Researcher: The target is the Pseudomonas protein PupR, possibly just one domain of it: MVIRSAPSNEEREVVRRAAQWLALLESGGASEEDHAMLQHWRDSSASHERAWQKAQQLRQRFFRPACQSGYGYFGSS

The starting binder is a nanobody, numbered sequentially along its chain: DVQLVESGGGSVQAGGSLRLSCAASGRTFIIPDFAWFRQAPGKEREFVVAITVSSGFASYADSVKGRFTISVDNAKDTVYLQMNSLKPEDTAVYYCAALAQSLSTGTLRKYWGLGTQVTVSS

Predicted starting complex, target first:
């Protein structure tokens, strides 16, 4: 059978959306409302949560959460 | 762009009910999620509820769970908020929000309505 699981376009869309969410949060314009909408998006589908976790794992490897403590940093407080 | 128009606000006594509507219009956008936020005088805007249009999945703030119900009418691009057992603490301007995806770029943008006043007197 040549049927793959969910179409790759669907999976690409979810990964793209997770990246868009991560970019929004990093823009410095993210609000409490944006965080609430993100949580809703994460809760609406298991595939969304998986994509979000993966995006965060990649972010953590390059931009450690301790930005005040001195790794390859964005100069924030 | 997307335009959101809220209606249904007003004044009610505690224990009463109101039903808010938010009608969305605009060119060639997909709106996967709608939400309601509210802002009381002197406070920050706070999350009330969100719904995913395709599935009907809804997320409620703890303060309104069991009293408020969100629904969507896909045929009319309209989202509703049924507000029961209203309390004075629910007094606020209620804003409809939509998370819209551009068909041309896929870019995700958030749009706000102008708000509708809800006043609950004791």
């Amino acid at each position: 059978m040549v049927i793959r699981s969910a179409p790759s376009n669907e999976e690409r869309e979810v990964v793209r959306r997770a990246a868009q969410w991560l970019a929004l949060l990093e823009s410095g314009g993210a609000s409490e409302e944006d965080h609430a909408m993100l949580q809703h998006w994460r809760d609406s589908s298991a595939s969304h949560e998986r994509a979000w976790q993966k995006a965060q794992q990649l972010r953590q490897r390059f931009f450690r959460p301790a930005c005040q403590s001195g790794y390859g940093y964005f100069g924030s407080s | 762009d997307v335009q959101l128009v809220e209606s249904g606000g007003g004044s009610v006594q505690a224990g009463g009910s109101l039903r808010l509507s938010c009608a969305a219009s605009g060119r060639t956008f997909i709106i996967p999620d709608f939400a309601w936020f509210r802002q009381a005088p002197g406070k920050e805007r706070e999350f009330v509820v969100a719904i995913t249009v395709s599935s009907g999945f809804a997320s409620y703030a703890d303060s309104v769970k069991g009293r408020f119900t969100i629904s969507v009418d896909n045929a009319k691009d309209t989202v509703y908020l049924q507000m029961n057992s209203l309390k004075p603490e629910d007094t606020a301007v209620y804003y409809c929000a939509a998370l819209a995806q551009s068909l041309s770029t896929g870019t995700l943008r958030k749009y706000w309505g102008l708000g509708t006043q809800v006043t609950v007197s004791s």

Where does it sit?

Modeller: On a mostly helical surface that includes target R17, Q20, W21, E33, M37 and H40. The binder's CDR3 lies by the first three, its framework by E33 and M37, and its CDR2 by H40. All structures and binding effects here come from computer prediction, not laboratory measurement.

Researcher: Rate the first step, A50→S/S59→E in CDR2: helps, hurts or neutral?

Modeller: It is predicted to hurt. Both original residues rest against target H40, and binder S59 hydrogen-bonds to it. The variant has no reliable pose. Added polarity or charge may be unwelcome here, but neither swap is tested alone.

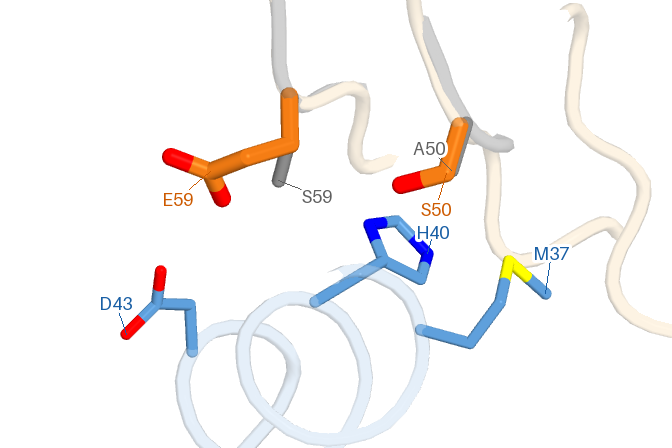
A50→S/S59→E, overlaid on the earlier pose near target M37, H40 and D43, with old side chains gray, new ones orange and target residues blue. In every panel, a dashed line is a polar contact in that particular model; the description keeps to bonds found in a majority of the models.

Researcher: Does F57→N, also in CDR2, improve binding?

Modeller: No, predicted binding falls. Binder F57 covers target H40, D43 and S44, and with asparagine the placement becomes uncertain. A small amide probably cannot replace the ring's broad surface.

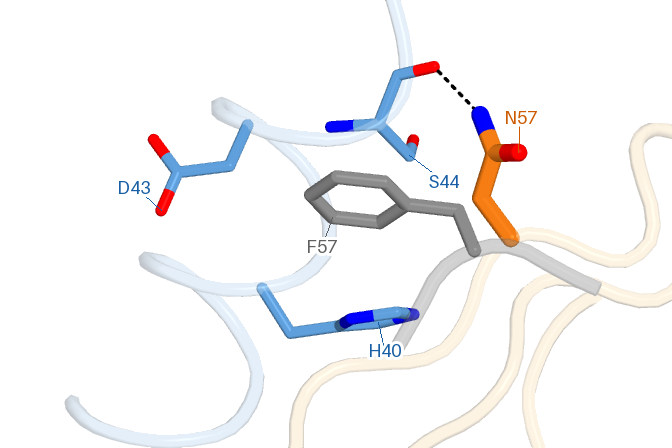
F57→N beside target H40, D43 and S44.

Researcher: Would P32→F in CDR1 be a step backward?

Modeller: No, a large predicted advance, and it becomes the working design. Proline only grazes target R17, whereas phenylalanine packs against it, as flat rings often do with arginine. Binder Q101 moves its hydrogen bond from target R17 to Q20, while binder L108 reaches target L24 and binder K110 reaches target M37.

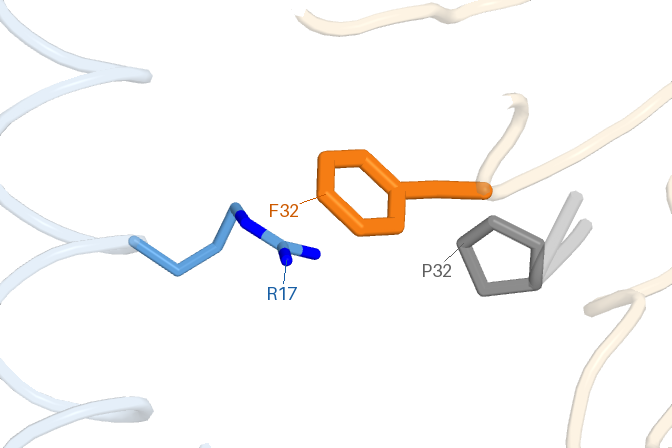
P32→F beside target R17.

Researcher: How would you rate F32→W?

Modeller: It hurts badly in the prediction. Tryptophan still meets target R17, but the new CDR3 contacts with target Q20, L24 and M37 disappear. The larger ring may disturb how the neighbouring loop sits.

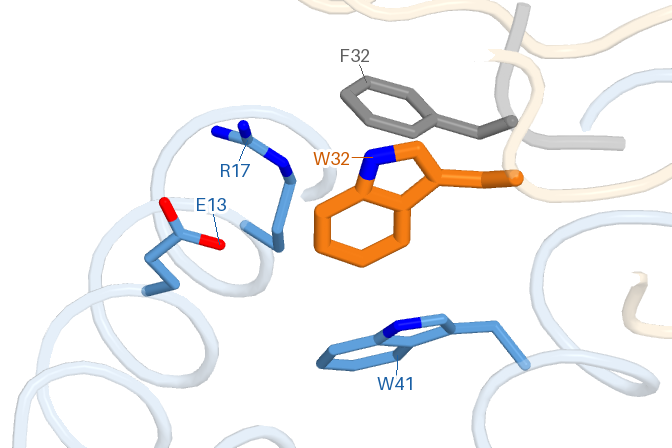
F32→W among target E13, R17 and W41.

Researcher: Does F32→Q make it bind better?

Modeller: No, it is expected to bind much worse. Glutamine has no lasting hold on the target, and the binder shifts, with its Q101 losing target Q20 and its L108 losing target L24. A flexible polar chain seems a poor substitute for the ring.

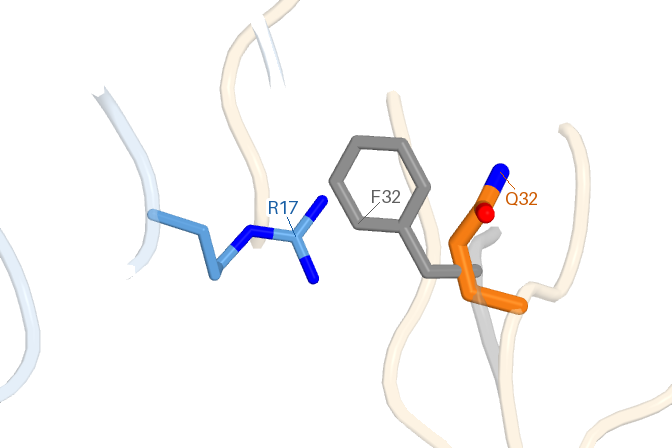
F32→Q near target R17.

Researcher: Would F32→W/A58→F set us back?

Modeller: Yes, modelled binding worsens. Tryptophan lies against target R17 and Q20, but binder Q101 loses its bond to Q20. The drop is milder than with tryptophan alone, though it is unclear why: CDR2 position 58 only skims target H40 with either side chain.

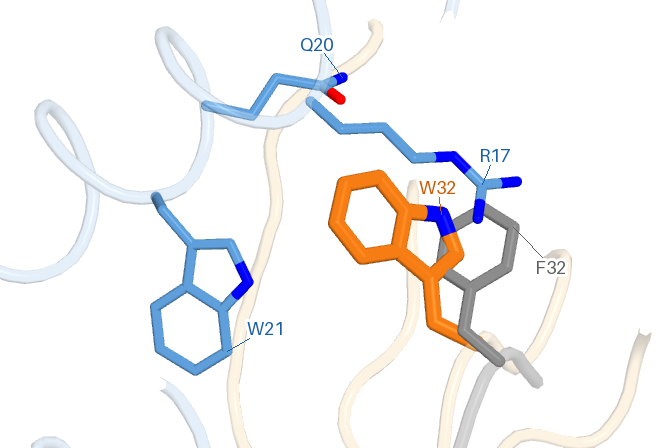
The F32→W swap of this pair, with target R17, Q20 and W21.

Researcher: What is the verdict on L108→I in CDR3?

Modeller: Computed binding suffers. Leucine nestles against target R17, Q20, W21 and L24, while isoleucine keeps no stable contact. The pose moves, and binder Q101 and G106 lose their hydrogen bonds to target Q20. Isoleucine branches closer to the backbone, so shape probably matters as well as hydrophobicity.

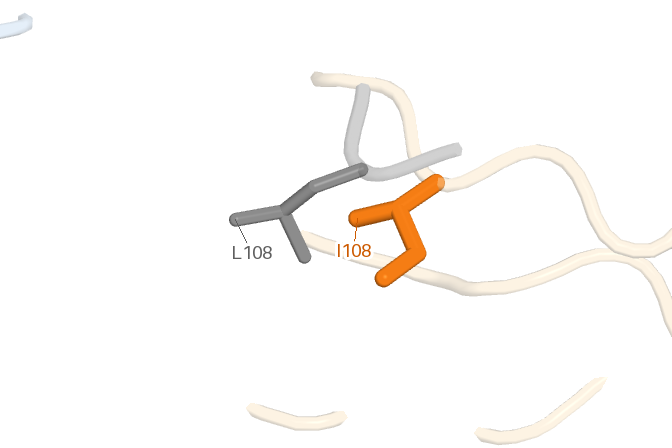
L108→I, with the old binder overlaid on the new pose and no target residue near enough to draw.

Researcher: Is binding better with F57→L/Q101→L?

Modeller: No, it is predicted to be far worse, with no dependable pose. The pair removes both the ring over target H40, D43 and S44 and the amide that bonds to target Q20. Either loss could be responsible.

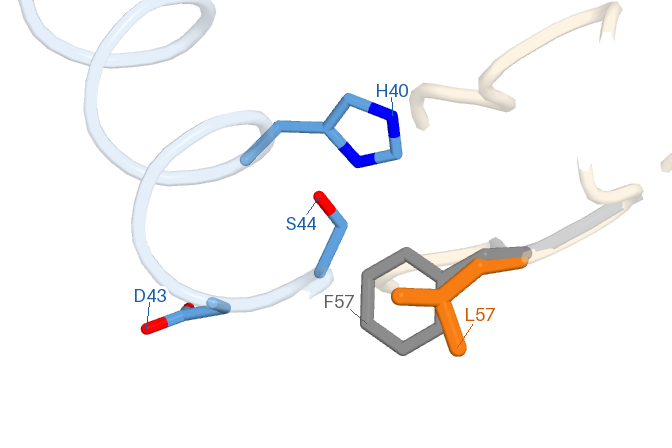
The F57→L swap of this pair, overlaid on the earlier pose by target H40, D43 and S44.

Researcher: Would L99→G/K110→Y in CDR3 lose ground?

Modeller: No, the prediction is closer to standing still, and the working design stays. Glycine gives up leucine's contact with target W21. Tyrosine packs on target W21 and M37, but forfeits lysine's salt bridge to target D34 and hydrogen bond to target S31. The new packing may offset these and nearby losses.

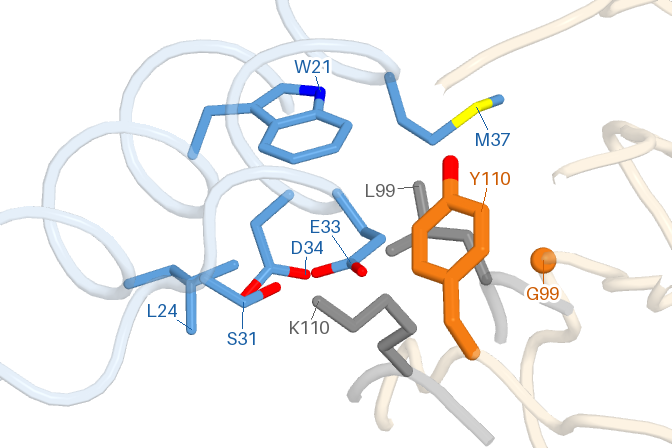
L99→G/K110→Y among target W21, L24, S31, E33, D34 and M37.

Researcher: Rate Q101→E.

Modeller: It helps predicted binding, and we carry it forward. Glutamate keeps the hydrogen bond to target Q20 and adds a salt bridge to target R16. The two side chains are nearly the same shape, so charge likely explains the gain.

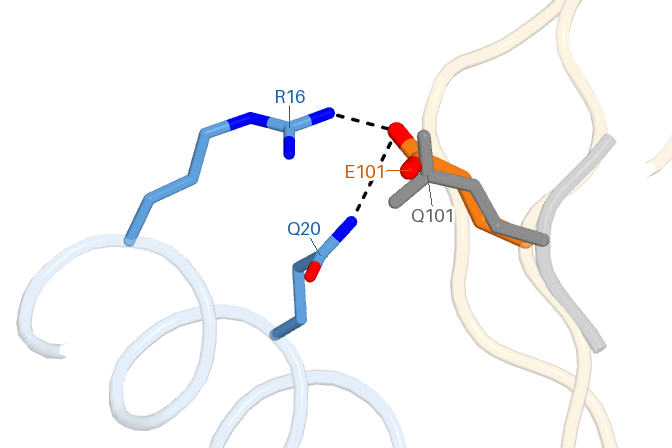
Q101→E beside target R16 and Q20.

Researcher: Does T28→D/L99→P strengthen binding?

Modeller: Yes, computed binding rises, and both swaps join the working design. Position 28, in CDR1, has no persistent contact before or after. Proline keeps leucine's contact with target W21 and adds target M37. Binder F32 now also reaches target W21 and W41, and binder D33 meets target H40, although binder L108 and K110 shed some contacts. Proline may stiffen CDR3 usefully, but the credit cannot be divided.

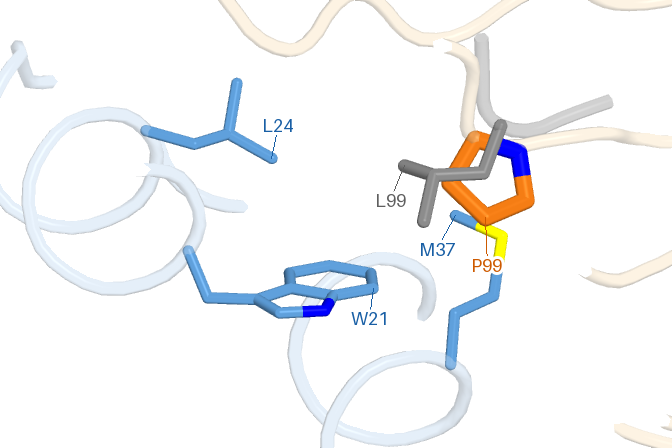
The L99→P swap of this pair, with target W21, L24 and M37.

Researcher: Would I51→D/F57→N in CDR2 be a step backward?

Modeller: Yes, a large one in the prediction, and the pose is unreliable. The ring at binder 57 goes again, a swap already unfavorable alone. Binder I51 hardly touches target H40, but it may support the loop in a way charged aspartate cannot.

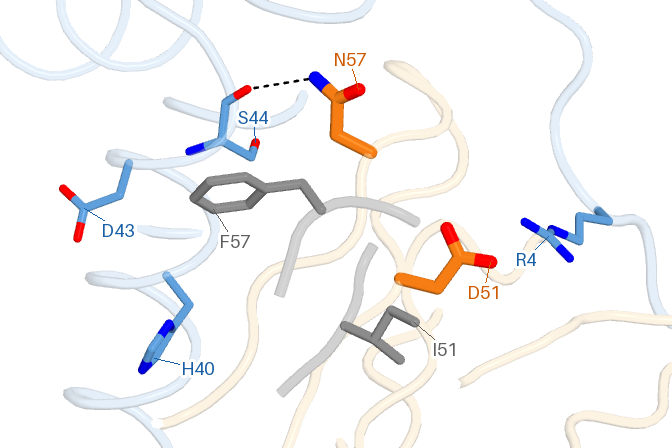
I51→D/F57→N near target R4, H40, D43 and S44.

Researcher: Does E101→D help, hurt or neither?

Modeller: It is predicted to be about neutral, so glutamate stays. In this design either acid forms salt bridges with target R16 and R17 and bonds to target Q20, despite the like charge of target E13 nearby. Aspartate also packs against R17. Charge appears to matter more than length.

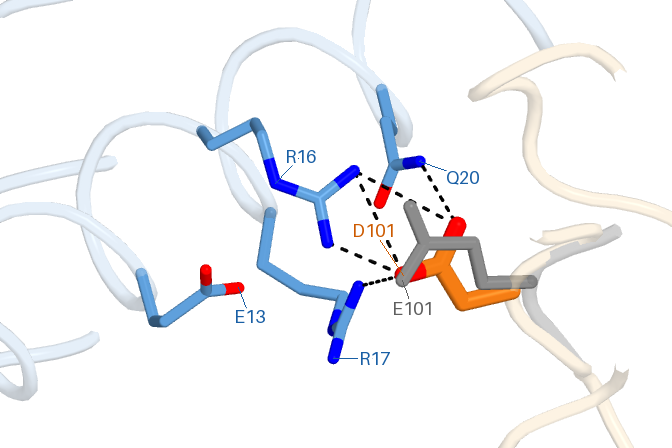
E101→D among target E13, R16, R17 and Q20.

Researcher: Does P99→L/G106→D in CDR3 bind better?

Modeller: No, worse by prediction. Leucine keeps target W21 but loses target M37. Binder F32 lets go of target W21 and W41, and binder D33 of target H40. Position 106 still bonds to target Q20 through its backbone. This fits proline organizing the interface, though the aspartate could also cost something.

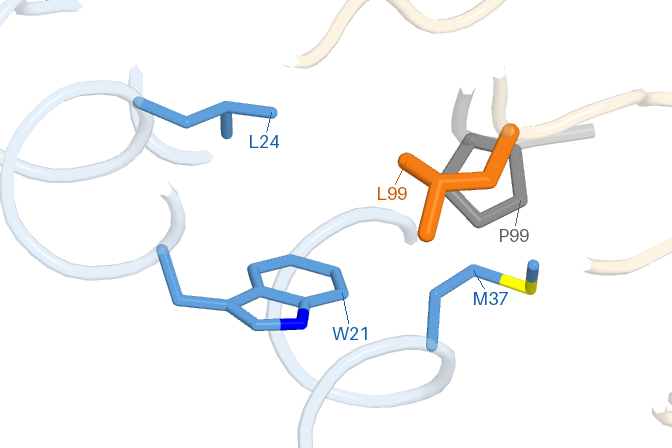
The P99→L swap of this pair, with target W21, L24 and M37.

Researcher: Would F32→N be a setback?

Modeller: Yes, expected binding weakens. Phenylalanine sits against target R17, W21 and W41, and asparagine holds none of them. Binder D33 also loses target H40. Binder K110 regains its bond to target S31, apparently too little to compensate.

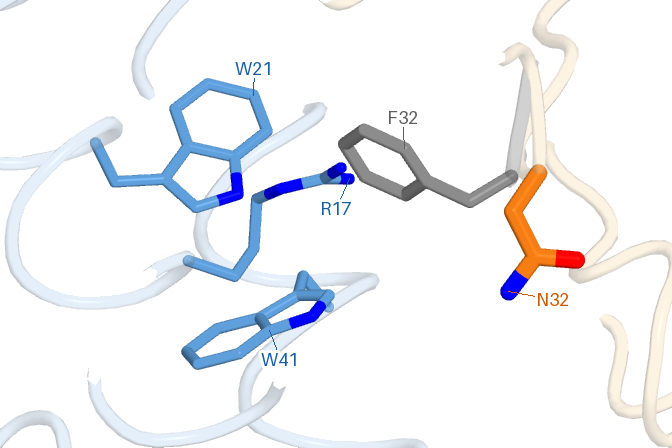
F32→N near target R17, W21 and W41.

Researcher: And your rating for E101→Y/L108→N?

Modeller: It hurts severely in the model. Glutamate's salt bridges and hydrogen bond vanish, as does leucine's packing on target Q20 and W21, and neither replacement settles on the target. The binder shifts and its F32 loses contact too. Both swaps plausibly contribute.

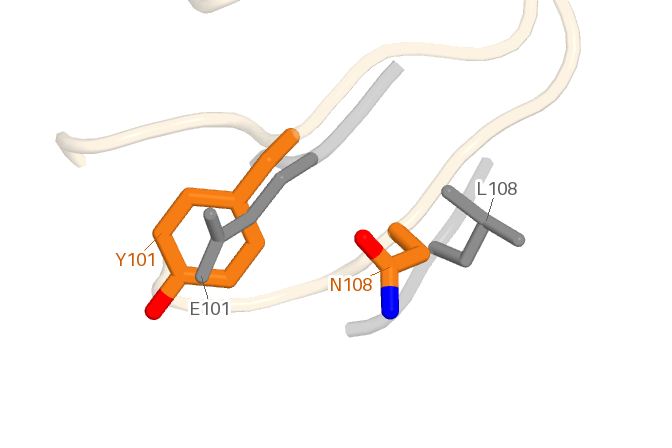
E101→Y/L108→N, with the old binder overlaid on the new pose and no target residue near enough to draw.

Researcher: Which design comes out best overall?

Modeller: The one carrying T28→D/P32→F/L99→P/Q101→E, with a confidently modelled interface and far better predicted binding than the start. Its sequence is: DVQLVESGGGSVQAGGSLRLSCAASGRDFIIFDFAWFRQAPGKEREFVVAITVSSGFASYADSVKGRFTISVDNAKDTVYLQMNSLKPEDTAVYYCAAPAESLSTGTLRKYWGLGTQVTVSS

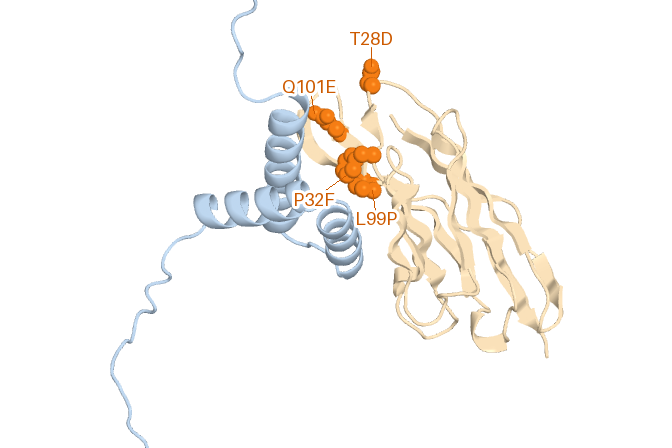
The final complex, with the target pale blue, the binder pale orange and side chains changed from the start as orange spheres.

Researcher: So what does this target want from a binder?

Modeller: The predictions favor well-fitted nonpolar side chains around target R17, W21 and W41: phenylalanine at binder 32, leucine at 108, and probably proline at 99. They favor an acid at binder 101, either glutamate or aspartate, facing target R16 and R17.

Around target H40, they favor keeping binder F57, with A50 and the hydrogen-bonding T52 and S59 alongside. Binder F37, F47, R45 and W112 hold the target's E33 to M37 stretch, though no swap probes them. Binder K110 pairs with target D34 but looks replaceable, at least by tyrosine alongside glycine at 99.

The swaps to avoid, on these predictions, are tryptophan or an amide at binder 32, isoleucine at 108 and asparagine at 57. Added negative charge in CDR2 also looks risky, although it appears only in paired swaps.